# Reviewing an antibody Fv against a YlxR domain-containing protein

The starting design was a 224-residue Fv set against the helices and adjoining strands of a YlxR domain-containing protein from Propionibacteriaceae. All structures and binding outcomes here were computed, not measured.

Target: MNPQRTCIGCRAVDDQTTLVRLVRQGVTVVDGTSPRLPGRGAYVHSHCLELAERRHAIRRAFGPGAELDPAARSVILRSGS

Starting design: VH: DVQLKQSGPGLVQPSQSLSITCTVSGFSPTEYEDHWVRQSPGKGLEWLGVIYDDGNTDYNAAFISRLTISKDNSKSQVFFKMNSLQANDTGIYYCGRDVLSINKEYWGQGTSVTVSS VL: DIQMTQTTSSLSASLGDRVTISCRASQDIYKLVNWYQQKPDGTVKLLIYYANRLQSGVPSRFSGSGSGTDYSLTISNLEQEDIATYFCQQLKSNPYTFGGGTKLEIK

Predicted structure:
């Protein structure tokens, strides 16, 4: 019922419902939480996004060249402030 | 299991450089970060900087002008170099590895550094 | 810089006691706080991360709590080996600052 996922920023395990699901589409990483997009997901607390970026966690999760879409980044950061 | 061993204690003259080597032994996954922290009587614990497994670094702005963190993967070593030491740089310097894949943190034994005035 | 304040610099308790060590951040840190134990010989060990997650191998008598700016470490059923100094550290923003520490003594 409550899948548990690791936040790629802080590395804490948490309820999937507390996390943003990131998905790679081509070379761009987008918010795939709602509606749920297909593909390999990585999860992050919205308030951990900047930590995840400093840790290079998006590149680690999705491979070289993966970049978070700037519009998605802006929306995620607003929800974590 | 991962172990971090630091170079021995140092006596440093004012304005000289401090070099510490952190040698990592045991099996370690590829996703990790190596942090440096010091402890001094006047300022307690201070975070100094980090080197990531891909070689990128991030520094405390207060130290960025005189601190370099680097590594040699073939020797499993992380290097800490700080220039222009003064008496208030006296303290104990630690390296630590955060192994992200298993969410486990390991610390070196500490290096006691004295800067004579 | 985010400041981390541990107002109690030392505290004394008896074996078997339950103690709580507090840490306050100068701004919301969203549970991005670690707790460390430093033994008298200088050995440092991570106890708690993300405010309340227990690090592997740490006894369950250690627990963490808090949100926003106020966080705490609780040690139940104190043992002699718990003689140490305890530090909080925020991981929200660089530089990742520490509290001043709380020295725990067993009387």
């Amino acid at each position: 019922m409550n899948p548990q996922r690791t936040c790629i920023g802080c590395r804490a395990v948490d309820d999937q419902t507390t996390l943003v699901r990131l998905v790679r589409q081509g070379v761009t990483v987008v918010d795939g939480t709602s509606p749920r997009l297909p593909g390999r997901g990585a999860y992050v607390h919205s308030h951990c996004l900047e930590l995840a970026e400093r840790r290079h966690a998006i590149r680690r999760a999705f491979g070289p060249g993966a970049e978070l879409d700037p519009a998605a980044r802006s929306v995620i950061l607003r929800s974590g402030s | 299991d991962v172990q971090l061993k630091q170079s021995g204690p140092g006596l440093v003259q004012p304005s000289q450089s401090l070099s510490i080597t952190c040698t990592v032994s045991g099996f370690s996954p590829t996703e990790y970060e190596d942090h440096w922290v010091r402890q001094s009587p006047g300022k307690g614990l201070e975070w100094l900087g980090v080197i990531y497994d891909d070689g990128n670094t991030d520094y405390n702005a207060a130290f960025i002008s005189r601190l370099t963190i680097s590594k040699d993967n073939s020797k499993s070593q992380v290097f800490f170099k700080m220039n222009s030491l003064q008496a208030n740089d006296t303290g104990i310097y630690y390296c630590g590895r955060d192994v992200l894949s298993i969410n486990k943190e390991y610390w070196g034994q500490g290096t006691s550094v004295t800067v004579s005035s | 810089d985010i400041q981390m304040t541990q107002t109690t610099s030392s505290l004394s308790a008896s074996l078997g006691d339950r103690v709580t060590i507090s840490c306050r951040a100068s701004q919301d840190i969203y549970k991005l706080v670690n707790w460390y134990q430093q033994k008298p010989d200088g050995t440092v060990k991570l106890l708690i991360y993300y405010a309340n997650r227990l690090q592997s191998g740490v006894p369950s008598r250690f627990s963490g709590s808090g949100s926003g700016t106020d966080y705490s470490l609780t040690i139940s059923n104190l043992e002699q080996e718990d003689i140490a100094t305890y530090f909080c550290q925020q991981l929200k923003s660089n530089p990742y600052t520490f509290g001043g520490g709380t020295k725990l003594e067993i009387k």

Numbering is sequential along each chain. The heavy chain faced a basic patch, pairing E33 and D98 with target R55, D53 with R60 and D54 with R59, while L100 and N103 hydrogen-bonded to target R11. The light chain covered target C10, A12, H45, H47 and C48, and its K92 paired with target E50.

## Round 1: heavy-chain Y52D, light-chain Y30L

Heavy-chain Y52 lay against target R54 and R55, hydrogen-bonding to the R54 backbone. Light-chain Y30 contacted target H47 and the S81 backbone. With both substitutions, predicted affinity fell sharply. No reliable pose emerged, leaving the cause unresolved.

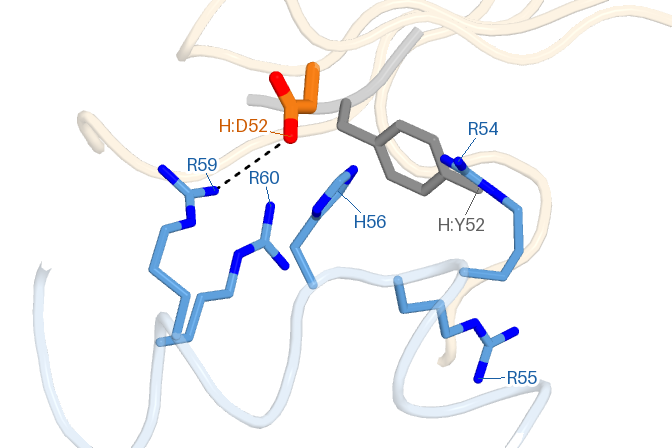
Heavy-chain Y52D near target R54, R55 and R60, with the old side chain gray, the new one orange and target residues blue. In every panel, a dashed line is a polar contact in that particular model; the description keeps to bonds found in a majority of the models.

## Round 2: heavy-chain S101P, light-chain Y30S/Y50T

Heavy-chain S101 had no lasting contact. Light-chain Y30 met target H47 and S81, while Y50 covered C10, A12 and H45 and hydrogen-bonded to H45 and H47. Checked in silico, this looked like a major downgrade. It could not be placed confidently, perhaps because small side chains replaced both rings.

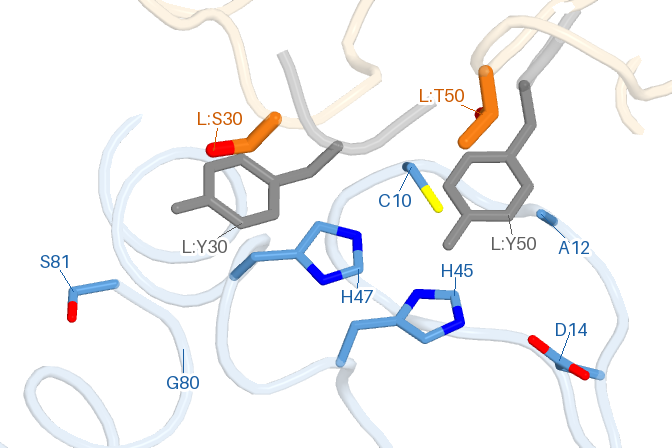
Light-chain Y30S/Y50T near target A12, H45, H47 and S81.

## Round 3: heavy-chain D53E, light-chain Y50H/K92Q

Heavy-chain D53 and light-chain K92 formed salt bridges with target R60 and E50, and light-chain Y50 bonded to H45 and H47. These substitutions severely undermined the predicted interaction. Without a dependable pose, altered reach and lost charge could not be told apart.

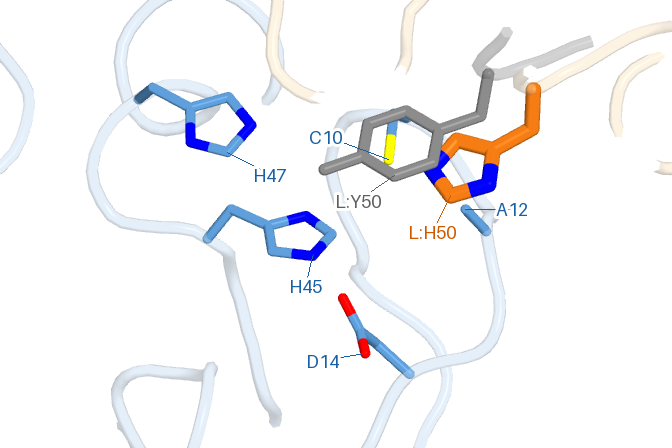
Light-chain Y50H near target C10, A12, H45 and H47.

## Round 4: heavy-chain E31R/D58R, light-chain Y49K

Heavy-chain E31 and D58 grazed target R60 and R54, and light-chain Y49 rested on A12. The variant was predicted to bind far worse than the parent sequence. Its placement was uncertain, but added positive charge plausibly repelled the arginine-rich site.

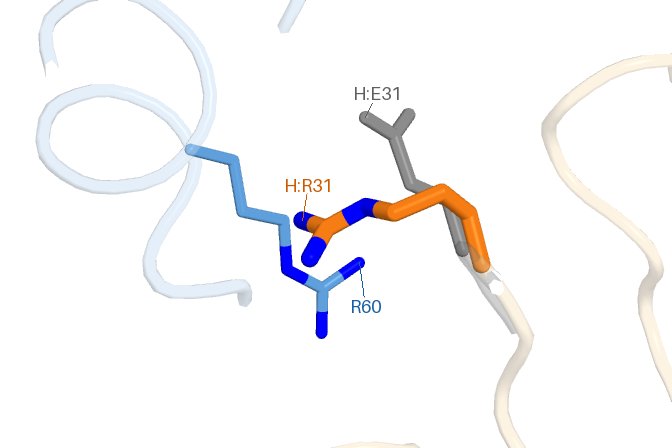
Heavy-chain E31R near target R60, laid onto the parent sequence's pose.

## Round 5: heavy-chain L100E, light-chain Y49Q

Heavy-chain L100 lay against target R11 and bonded to it through its own backbone, while light-chain Y49 covered A12. Expected affinity dropped steeply. No trustworthy pose formed, possibly because both substitutions gave up nonpolar packing.

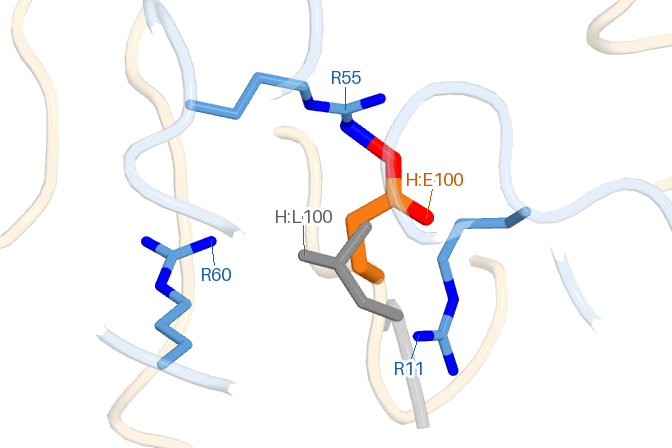
Heavy-chain L100E near target R11, R55 and R60.

## Round 6: heavy-chain Y52E, light-chain Y30N

Heavy-chain Y52 met target R54 and R55, and light-chain Y30 met H47 and S81. In silico, the pair looked like a large downgrade. The pose was again unreliable, and as in round 1, either tyrosine's loss could have been responsible.

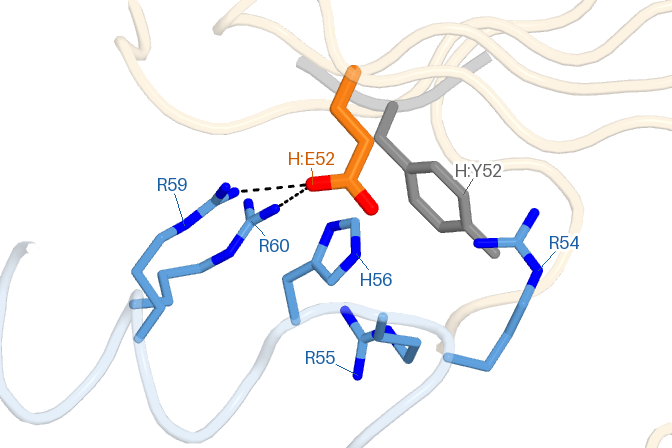
Heavy-chain Y52E near target R54, R55 and R60.

## Round 7: heavy-chain P29S, light-chain Y30H/N94S

Heavy-chain P29 and light-chain N94 had no steady contacts, while light-chain Y30 touched target H47 and S81. Together, the substitutions reinforced the predicted interaction, and all were carried into the parent sequence.

Light-chain H30 kept a ring against target H47 and hydrogen-bonded to the G80 and S81 backbones. Light-chain S94 bonded to target R54, while heavy-chain S29 stayed out of contact. The added hydrogen bonds may have helped, though no substitution was isolated.

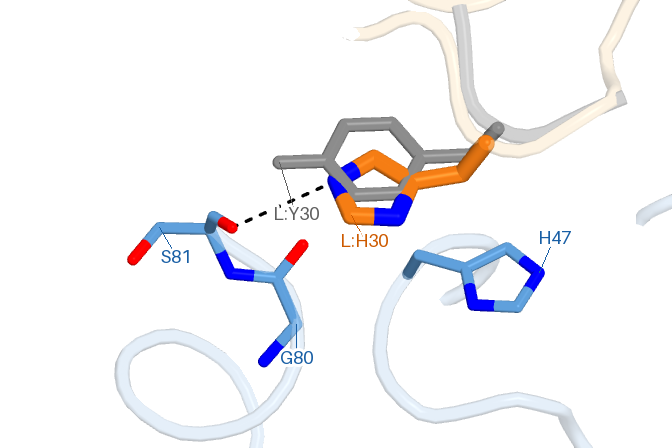
Light-chain Y30H near target H47, G80 and S81.

## Round 8: heavy-chain D53N/D58P, light-chain Y49S

Heavy-chain D53 paired with target R60, D58 now paired with R54, and light-chain Y49 covered A12. The modelled variant looked much weaker than the parent sequence. None of the replacements held a contact, and neighboring contacts also lapsed, suggesting that losing salt bridges and ring packing loosened the interface.

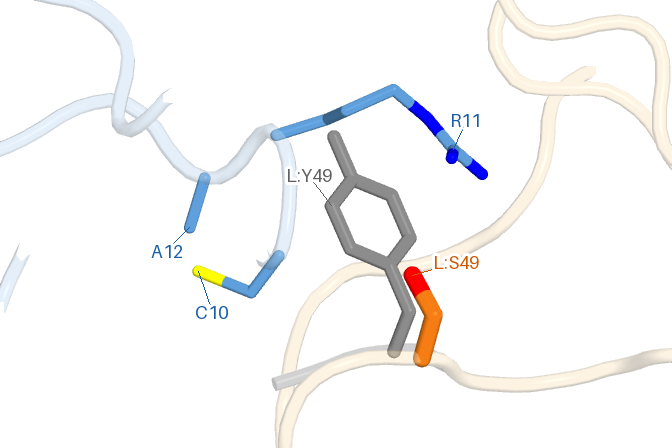
Light-chain Y49S near target C10, R11 and A12.

## Round 9: heavy-chain D54P, light-chain Y50H

Heavy-chain D54 hydrogen-bonded to target H56, and light-chain Y50 to H45 and H47. With these substitutions, predicted affinity fell. Heavy-chain P54 still touched target H56, and light-chain H50 retained C10 and A12. The shorter ring lost both target histidines, a likely contributor.

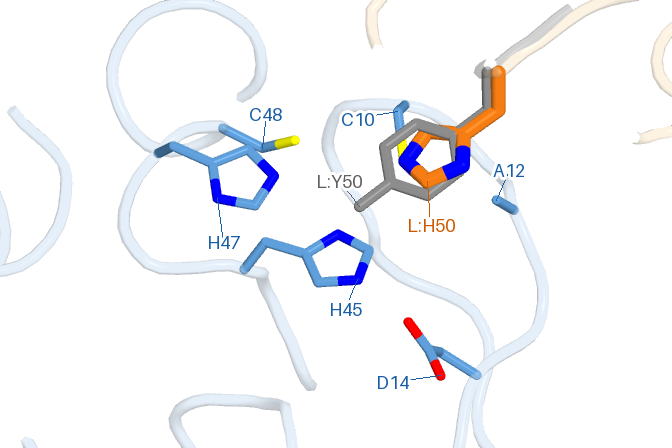
Light-chain Y50H near target C10, A12, H45 and H47.

## Round 10: heavy-chain E33Q/N56L/D98F

Heavy-chain E33 and D98 formed salt bridges with target R55, and N56 leaned on H56. The computed check showed a substantial downgrade. Q33 and L56 kept their packing and F98 met target R11, but R55 lost its acidic partners, for which packing apparently could not compensate.

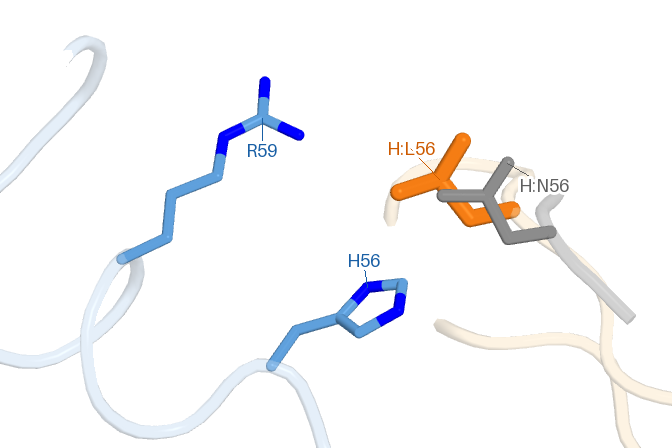
Heavy-chain N56L near target H56 and R59.

## Round 11: heavy-chain E33W/N103W

Heavy-chain E33 paired with target R55, and N103 bonded to the R11 backbone. The tryptophans greatly weakened the modelled interaction. W33 lay against target R55 and W103 against T6 and R11, so added bulk seemed a poor trade for a salt bridge and a hydrogen bond.

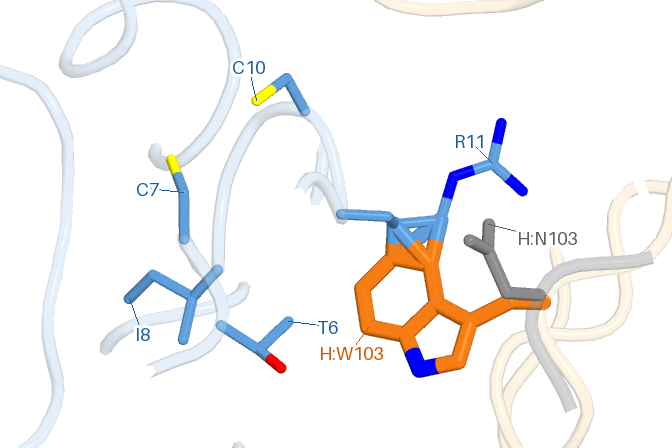
Heavy-chain N103W near target T6, C10 and R11.

## Round 12: light-chain Y50F/S94G

Light-chain Y50 hydrogen-bonded to target H45 and H47, and S94 to R54. This variant was predicted to bind much worse than the parent sequence. F50 still covered target C10, A12 and H45, while G94 only brushed R54. Both hydroxyls and their bonds were gone, suggesting that ring packing alone was insufficient.

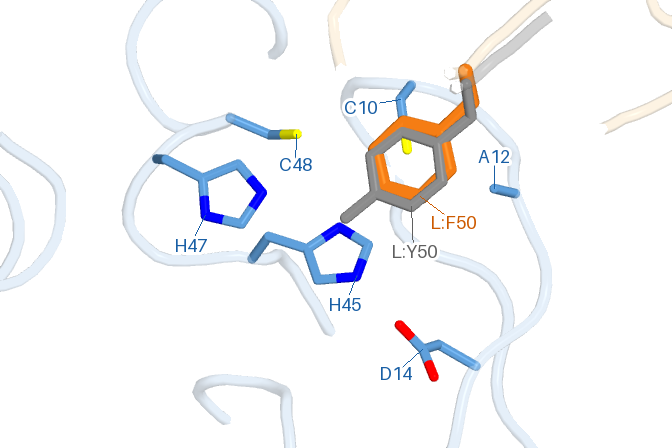
Light-chain Y50F near target C10, A12, H45 and H47.

## Round 13: heavy-chain Y32W/E33R

Heavy-chain Y32 skimmed target R60, and E33 paired with R55. Expected affinity declined. W32 made no lasting contact, and R33 packed against target R55, probably trading attraction for repulsion. The contacts did not explain why charge reversal cost less than rounds 10 and 11.

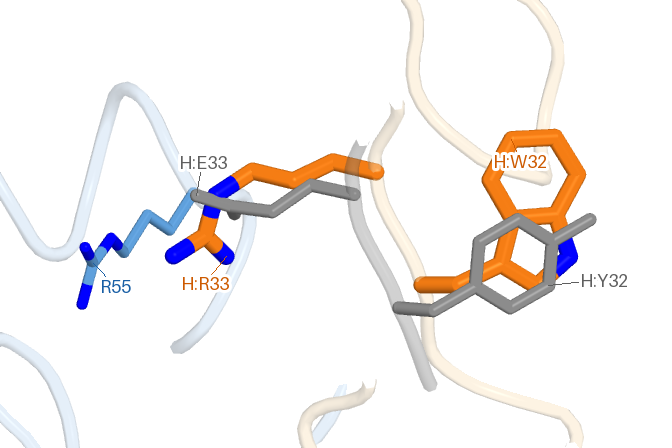
Heavy-chain Y32W/E33R near target R55.

## Round 14: heavy-chain D58H, light-chain Y50N

Heavy-chain D58 paired with target R54, and light-chain Y50 spanned C10, A12, H45 and H47. In silico, this was a steep downgrade. Heavy-chain H58 kept packing on R54 but exchanged the salt bridge for a hydrogen bond. Light-chain N50 reached only the target's C10 backbone, and its neighbors lost A12, suggesting the ring had supported them.

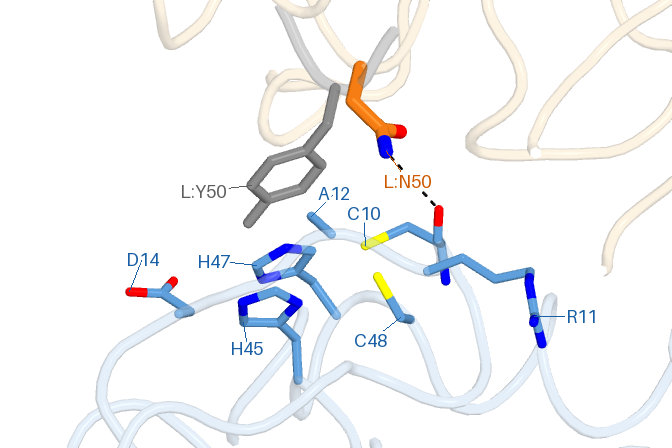
Light-chain Y50N near target C10, A12, H45 and H47.

## Round 15: heavy-chain D54N/D98F, light-chain H30G

Heavy-chain D54 bonded to target H56 and D98 paired with R55, while light-chain H30 engaged H47, G80 and S81. The predicted interaction was badly undermined. No credible pose remained, although losing a salt bridge and a ring together was a plausible cause.

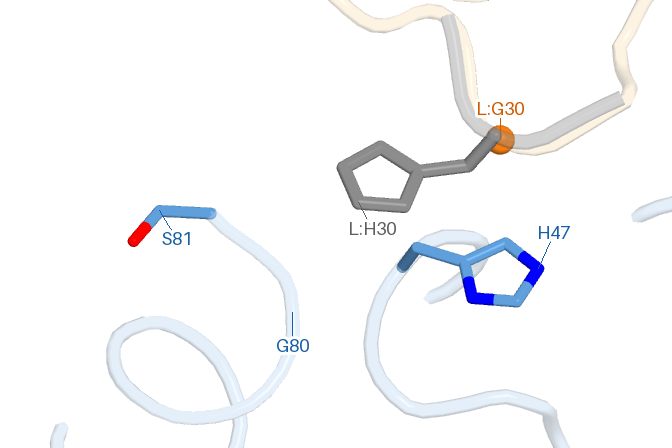
Light-chain H30G near target H47, G80 and S81, laid onto the parent sequence's pose.

## Round 16: heavy-chain D54G, light-chain H30G

Heavy-chain D54 bonded to target H56, and light-chain H30 bridged H47 and the target's C-terminus. The modelled variant looked far weaker than the parent sequence. Heavy-chain G54 lost contact, and light-chain G30 made only a backbone bond to target H47. Glycine presumably left too little surface at these sites.

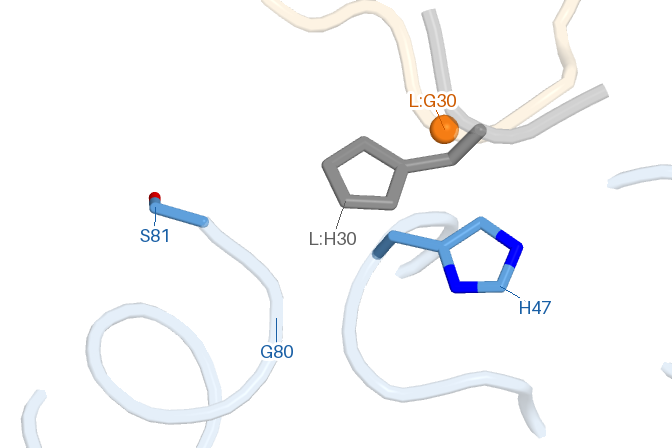
Light-chain H30G near target H47, G80 and S81.

## Round 17: heavy-chain D54I, light-chain L32M

Heavy-chain D54 bonded to target H56, and light-chain L32 lay against H47 and C48. Predicted affinity rose, and both substitutions joined the parent sequence.

Heavy-chain I54 packed on target H56, and the longer, flexible light-chain M32 additionally reached L51. Heavy-chain L100 gained contact with target R55. Broader nonpolar packing may have outweighed the hydrogen bonds lost from heavy-chain D54 and light-chain Y96.

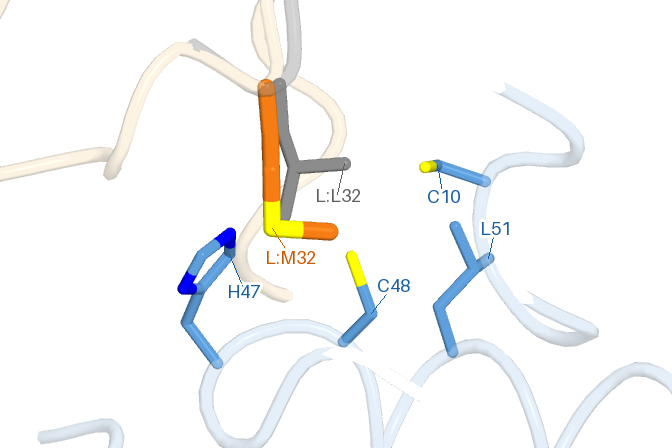
Light-chain L32M near target H47, C48 and L51.

## Round 18: heavy-chain Y52D, light-chain H30Y

Heavy-chain Y52 covered target R54, R55 and H56, and light-chain H30 engaged H47, G80 and S81. Checked in silico, the pair looked like an upgrade and became the parent sequence.

Heavy-chain D52 formed a salt bridge with target R60, and light-chain Y30 packed across H47, G80 and S81. Target R54 gained heavy-chain E33 and V50 and light-chain Y96 as partners but lost its bridge to heavy-chain D58, while heavy-chain I54 left target H56. Y52D had also appeared in round 1, so its effect probably depended on context, perhaps a ring at light-chain 30 or the intervening substitutions.

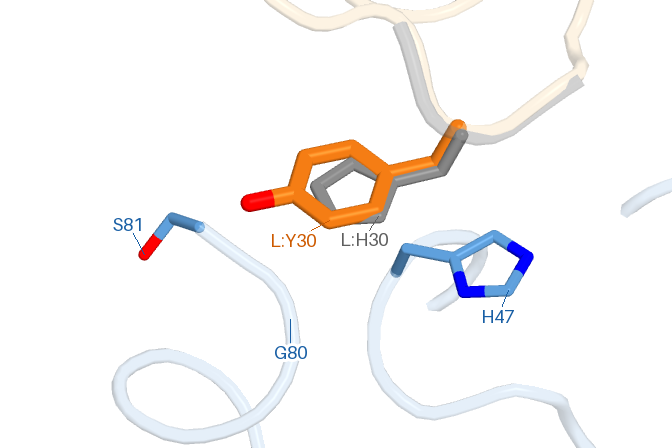
Light-chain H30Y near target H47, G80 and S81.

## The resulting design

Round 18 gave the best design, with a confidently modelled interface and far better predicted binding than the start. It carried heavy-chain P29S/Y52D/D54I and light-chain L32M/N94S, with light-chain 30 back at tyrosine.

Final design: VH: DVQLKQSGPGLVQPSQSLSITCTVSGFSSTEYEDHWVRQSPGKGLEWLGVIDDIGNTDYNAAFISRLTISKDNSKSQVFFKMNSLQANDTGIYYCGRDVLSINKEYWGQGTSVTVSS VL: DIQMTQTTSSLSASLGDRVTISCRASQDIYKMVNWYQQKPDGTVKLLIYYANRLQSGVPSRFSGSGSGTDYSLTISNLEQEDIATYFCQQLKSSPYTFGGGTKLEIK

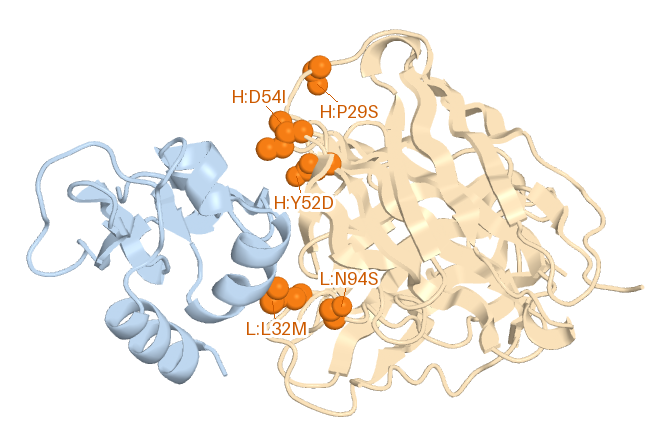
The final complex, with the target pale blue, the binder pale orange and side chains differing from the start as orange spheres.

## What this target wants

Because substitutions always came in groups, single-position preferences remain inferences. The predictions favor heavy-chain acids facing the target's arginines: E33 and D98 at R55, D53 and, in the final context, D52 at R60, and D58 beside R54. Heavy-chain 54 did not need its acid. Heavy-chain L100 and N103 are worth keeping against target R11.

On the light chain, the predictions favor Y50, with its ring over target C10 and A12 and its hydroxyl available to H45 and H47. They also favor Y49 over A12, tyrosine or histidine at position 30 beside H47 and the C-terminus, methionine at 32 reaching L51, and K92 opposite E50.

They disfavor adding positive charge near the arginine patch, trading its salt bridges for bulk, and stripping the rings from light-chain 30, 49 or 50.